# A helical minibinder against a molybdopterin-guanine dinucleotide biosynthesis protein

The surface covered by the binder consists of two helical stretches and the loops around them, on a molybdopterin-guanine dinucleotide biosynthesis protein from Propionibacteriaceae. Its centre is hydrophobic, with acidic loops and arginines around the rim. All structures and outcomes described here are computational predictions, and binding has not been measured.

Target sequence, possibly one domain of the protein: MGTFDAIILTGGRSSRMGSPKQRLRYAGATLLHRAYAACTGARALVVAGPLEPDSPAGMRFAPEDPPFGGPVAGIASGLLAIDDPAEWVLVLAVDHPELPAAVPALLGAASGLTDDIDSVLVDHGGRTQTLLGMHRQRSLRRAVQDLDQIRNASVRQLFSPLRTHTIELAGIDLSDVDEPPDADRFGIALPPH

Starting binder, 63 residues: MTEVERLKKVFYEKMEIKKEQFQEYLKEKKLSGKERKKAEEDFEEYMEWAEKVFLKMIKHREQ

The binder's second helix lies across target Leu79, Leu80, Val144 and Ile150, while its first helix reaches target Asp65 and Asp83. Each variant is made from, and compared with, the best design so far, called the reference.

## The middle of the second helix

With p.Val53His, predicted affinity falls sharply. Binder Val53 rests against target Leu80 and Val144, whereas the histidine variant cannot be placed reliably on the target. A larger, polar ring probably fits poorly between these aliphatic side chains, and valine stays.

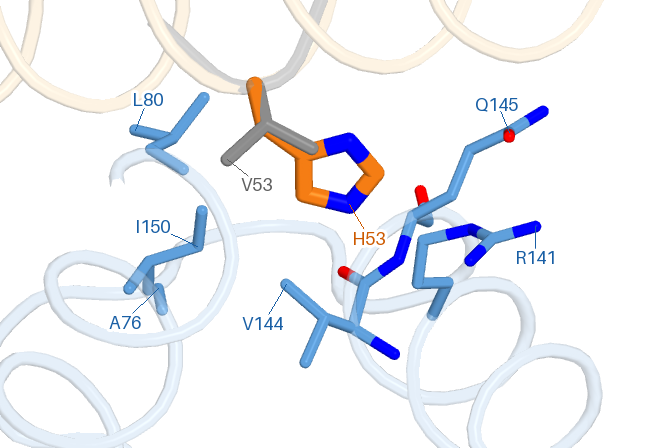
p.Val53His laid onto the reference pose near Leu80, Val144 and Ile150, with the old side chain gray, the new one orange and target residues blue. Throughout, dashed lines are the polar contacts of just the one model drawn; the description keeps to bonds found in a majority of the models.

The change p.Tyr46Thr is predicted to be beneficial. Binder Tyr46 hydrogen-bonds to the backbone of target Ile82 and touches Pro85; threonine keeps only the proline contact. The lost bond is evidently dispensable, and a compact residue may sit more easily beside this loop, though the contacts alone do not explain the gain. This variant becomes the reference.

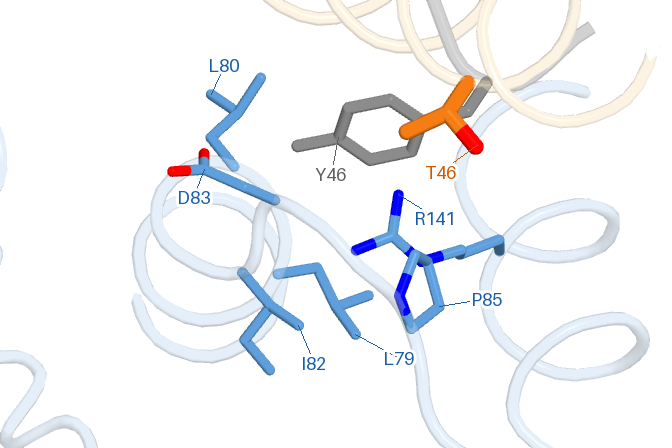
p.Tyr46Thr beside target Ile82, Asp83 and Pro85.

The p.Ala50Val variant is a much poorer predicted binder. Binder Ala50 only grazes target Leu80. Valine makes fuller contact with it, but binder Lys18 no longer lies against target Asp83. The branched side chain may prop the binder away from the surface, so alanine is kept.

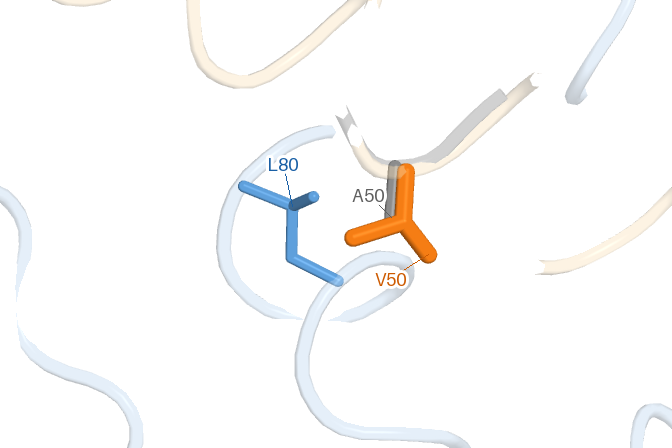
p.Ala50Val opposite target Leu80.

The change p.Trp49Phe is predicted to be neutral. Binder Trp49 contacts target Leu79, Leu80, Arg141, Val144 and Gln145, and hydrogen-bonds to the Arg141 backbone. Phenylalanine loses that bond and Gln145 but keeps the rest, while binder Val53 gains contact with target Ile150. The smaller ring appears sufficient to cover the hydrophobic centre. The reference is unchanged.

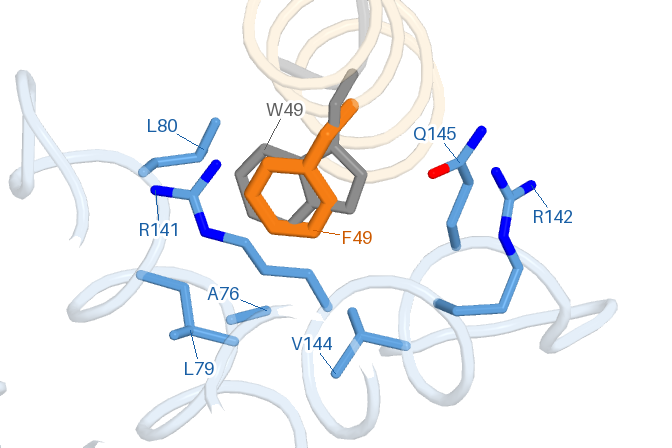
p.Trp49Phe among target Leu79, Leu80, Arg141, Val144 and Gln145.

## The charged rim and the loops

Together, p.Glu45Trp and p.Lys56Phe rank far lower, and no dependable binding mode emerges. In the reference, binder Glu45 forms a salt bridge with target Arg138, and binder Lys56 hydrogen-bonds to the backbone of Gln145 and Leu147 while lying along Ile150. The aromatic replacements cannot reproduce those polar interactions. Either loss could be responsible, and the pair is dropped.

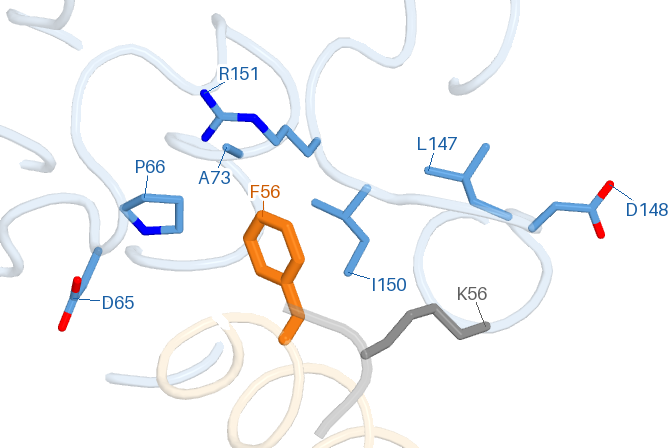
p.Lys56Phe with target Pro66, Leu147, Ile150 and Arg151.

The combination of p.Leu7Met and p.Lys56Arg is predicted to bind much worse. Binder Met7 meets target Asp65, which leucine scarcely reaches. Binder Arg56 retains the Leu147 backbone bond and the Ile150 contact but loses the bond to Gln145. Lysine's compact amino group may suit these carbonyls better than a flat guanidinium, although methionine could also be at fault. Neither change is kept.

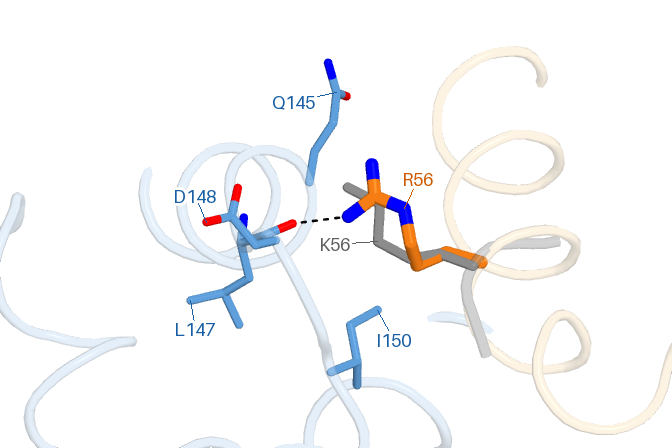
p.Lys56Arg near target Gln145, Leu147 and Ile150.

With p.Arg61Tyr, predicted affinity is essentially unchanged. Binder Arg61 forms a salt bridge with target Asp65 and touches Pro66. Tyrosine keeps only the proline contact, and binder Val53 again reaches target Ile150. An exposed salt bridge often contributes little because water competes for both charges, which may apply here. The reference retains arginine.

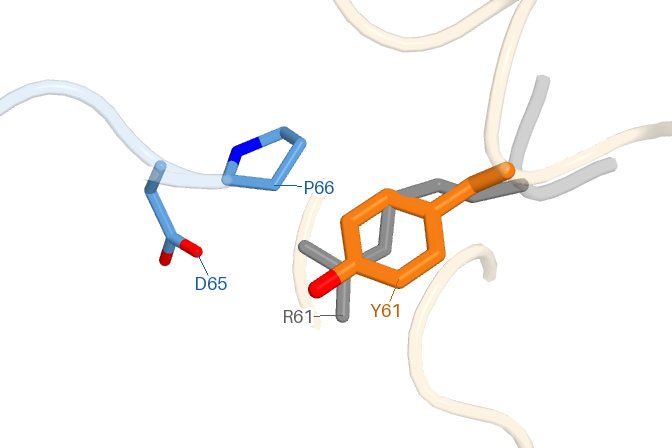
p.Arg61Tyr beside target Asp65 and Pro66.

The p.Lys18Leu variant is a better predicted binder. Leucine still touches target Asp83 but gives up the salt bridge made by binder Lys18. Binder Lys14 takes over that bridge and also hydrogen-bonds to the backbone of target Leu80, while binder Arg61 loses contact with Pro66. The gain plausibly comes from handing the aspartate to a better-placed lysine. This variant is the new reference.

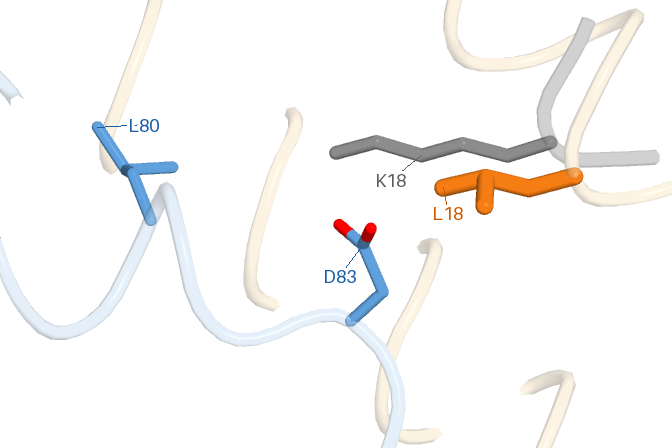
p.Lys18Leu near target Leu80 and Asp83.

## The hydrophobic centre and its borders

Pairing p.Trp49Phe with p.Ala50Gln is predicted to be strongly deleterious. The variant has no trustworthy placement, so the fate of the ring's contacts around target Leu80 is unknown. Because Phe49 alone is neutral in an earlier reference, suspicion falls on glutamine, a long polar residue where alanine just meets Leu80. The pair is discarded.

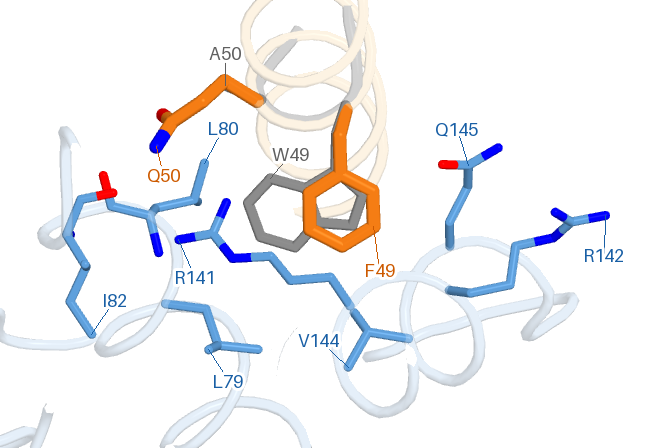
p.Trp49Phe and p.Ala50Gln superimposed on the reference pose, near target Leu79, Leu80, Arg141 and Val144.

Pairing p.Leu7Lys with p.Trp49Phe raises predicted affinity. Binder Lys7 turns a marginal contact with target Asp65 into a salt bridge, and Phe49 covers the centre as before, without tryptophan's backbone bond or Gln145 contact. Binder Glu45, Val53 and His60 gain nonpolar contact with target Arg138, Ile150 and Arg151, respectively, while binder Lys14 loses its bond to Leu80. The new charge pair is a plausible source of the gain, but Lys7 is not tested alone. Both changes enter the reference.

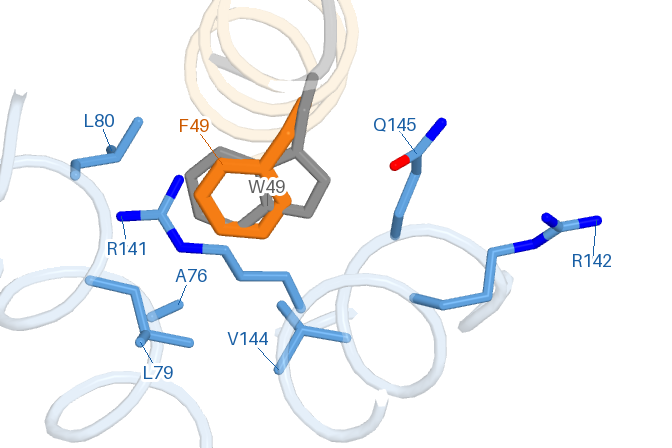
p.Trp49Phe with target Leu79, Leu80, Arg141 and Val144.

The p.Phe49Met variant ranks far lower. Binder Phe49 spans target Leu79, Leu80, Arg141 and Val144, but with methionine the complex is no longer predicted with confidence. Hydrophobicity alone seems insufficient: the site probably needs the broad, rigid face that phenylalanine and tryptophan share. Phenylalanine remains.

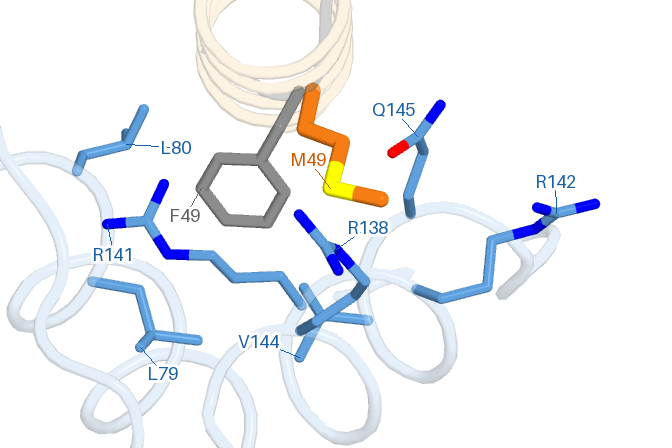
p.Phe49Met laid onto the reference pose among target Leu79, Leu80, Arg141 and Val144.

With p.Lys52Arg and p.Lys56Glu, predicted affinity falls steeply and the binder's position becomes uncertain. In the reference, binder Lys52 leans on target Gln145, and Lys56 bonds to the Gln145 and Leu147 backbone. A carboxylate cannot donate hydrogen bonds to those carbonyls, which makes Glu56 the likelier cause, though Arg52 is not cleared. Both lysines stay.

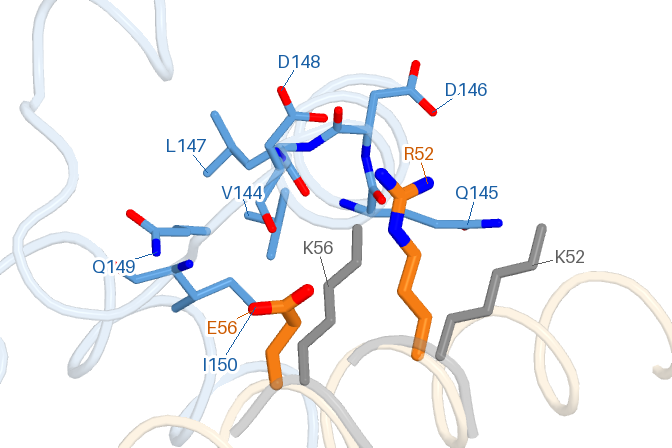
p.Lys52Arg and p.Lys56Glu superimposed on the reference pose, near target Gln145, Leu147 and Ile150.

The variant carrying p.Glu45Trp and p.Phe49Thr is predicted to bind far worse, with no reliable docking. It removes both the salt bridge from binder Glu45 to target Arg138 and the ring over Leu79 and Leu80. Threonine is probably too small to cover that patch, but the two effects cannot be separated. The reference stands.

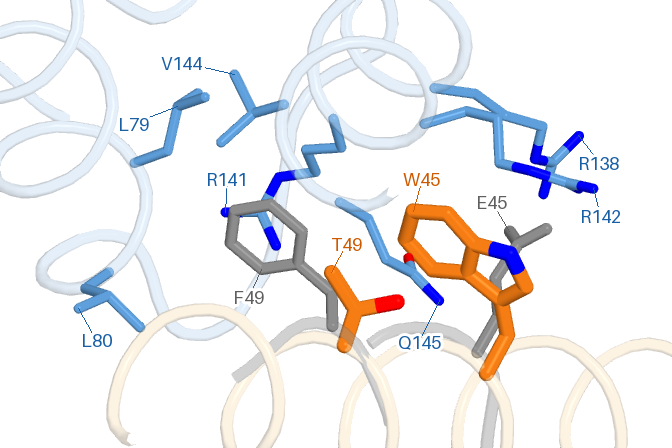
p.Glu45Trp and p.Phe49Thr laid onto the reference pose, near target Leu79, Leu80, Arg138 and Arg141.

The combination of p.Glu45Gln and p.Lys56Phe is also a much poorer predicted binder, and its pose is unresolved. Glutamine preserves the shape of binder Glu45 but not the charge that pairs with target Arg138, and Phe56 has no donor for the Gln145 and Leu147 backbone. Even the milder replacement at position 45 does not rescue a design containing Phe56, and neither change is retained.

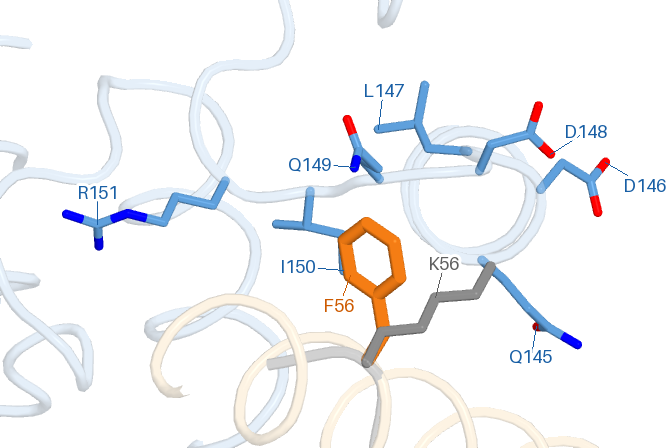
p.Lys56Phe superimposed on the reference pose beside target Gln145, Leu147 and Ile150.

## The ends of the second helix and the face toward Leu80

Together, p.Lys38Glu and p.Phe54Leu are predicted to be strongly deleterious. Binder Lys38 sits near the like charge of target Arg138, yet glutamate forms no lasting contact in its place. Binder residue 54 only brushes target Leu80 in either form. Elsewhere, binder Glu3 comes close to the like-charged target Asp65, and binder Glu45 keeps its salt bridge but loses nonpolar contact with Arg138. These shifts hardly explain so large a fall; Phe54 may help support the binder's own fold. The pair is set aside.

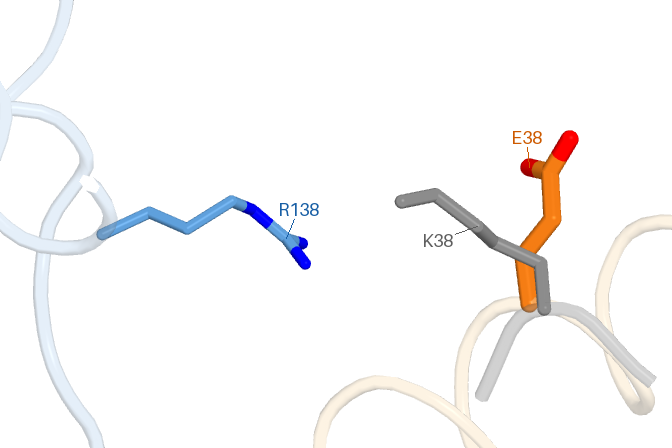
p.Lys38Glu near target Arg138.

The variant with p.His60Pro and p.Arg61Tyr ranks higher. Binder Pro60 keeps histidine's contact with target Pro66 and gives up Arg151. Binder Tyr61 lies against Asp65 and Pro66, as arginine does in this reference, with a hydrogen bond to Asp65 replacing the salt bridge. So near the terminus, proline may reshape the helix end at little cost and help seat the tyrosine. Tyr61 alone is neutral in an earlier reference, but the gain cannot be assigned to either change. Both are carried forward.

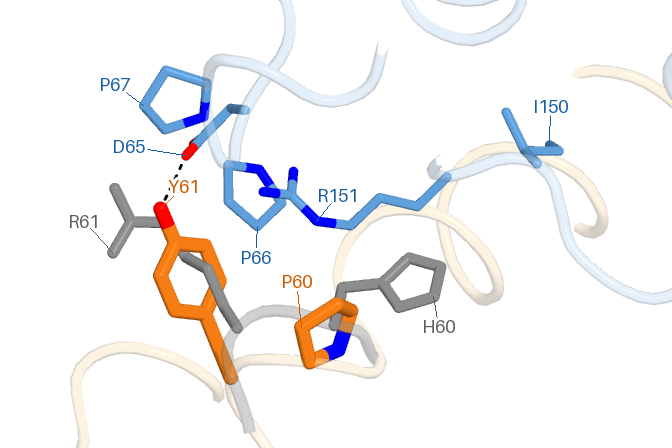
p.His60Pro and p.Arg61Tyr with target Asp65, Pro66 and Arg151.

With p.Ala50Tyr, the design is predicted to bind much worse. Alanine's light touch on target Leu80 gives way to a complex with no credible arrangement. As with valine and glutamine, the likely problem is lack of room, and the change is not adopted.

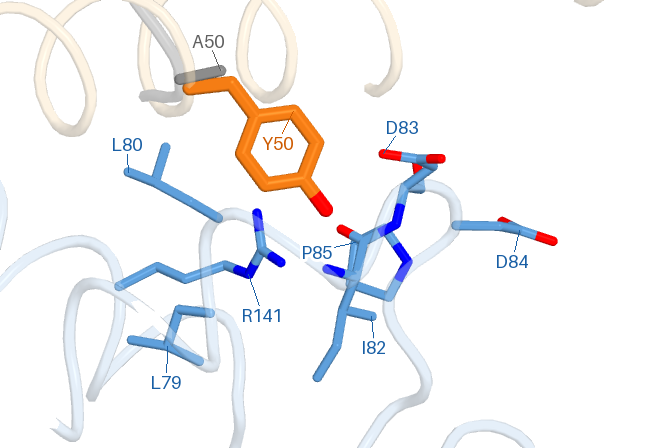
p.Ala50Tyr laid onto the reference pose near target Leu80, Ile82 and Asp83.

The p.Ala50Ile variant ranks far lower. Binder Ile50 presses against target Leu80 and Asp83, and binder Thr46 also reaches Asp83. However, binder Lys14 loses its salt bridge to that aspartate, and binder Val53 loses contact with target Gln145. Added bulk appears to disturb neighbouring interactions, so more local contact does not make a better interface. Alanine stays.

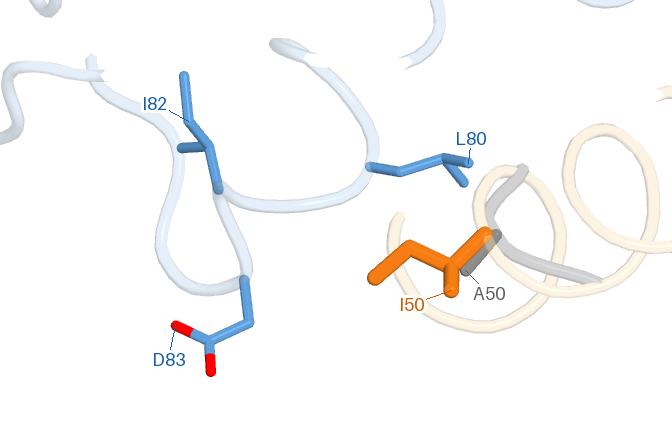
p.Ala50Ile beside target Leu80, Ile82 and Asp83.

## The interface as a whole

The best design carries p.Leu7Lys, p.Lys18Leu, p.Tyr46Thr, p.Trp49Phe, p.His60Pro and p.Arg61Tyr. It ranks far higher than the starting binder, and its interface is predicted with confidence.

Final sequence: MTEVERKKKVFYEKMEILKEQFQEYLKEKKLSGKERKKAEEDFEETMEFAEKVFLKMIKPYEQ

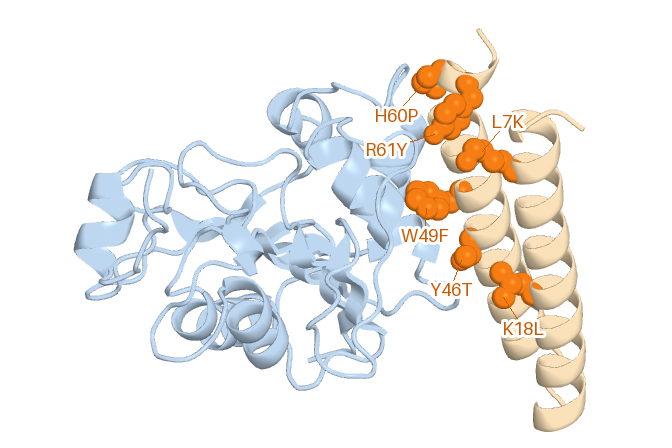
The whole final complex, with the target pale blue, the binder pale orange and side chains that differ from the start as orange spheres.

At the centre, the predictions favor an aromatic ring at binder position 49 over target Leu79, Leu80, Arg141 and Val144, a compact hydrophobic residue at 53, and alanine at 50. Binder Met57, never varied, extends this patch toward target Ala76 and Ile150. At the rim, they favor lysine at 56 for the Gln145 and Leu147 backbone and an acid at 45 facing Arg138, although both positions are tested only in paired changes.

Along the loops, the favored arrangement has binder Lys7 at target Asp65, Lys14 at Asp83 with Leu18 alongside, a small Thr46 against Pro85, and Pro60 and Tyr61 against Pro66. The predictions argue against enlarging position 50, placing histidine at 53, removing the ring at 49, replacing Lys56, or combining Glu38 with Leu54.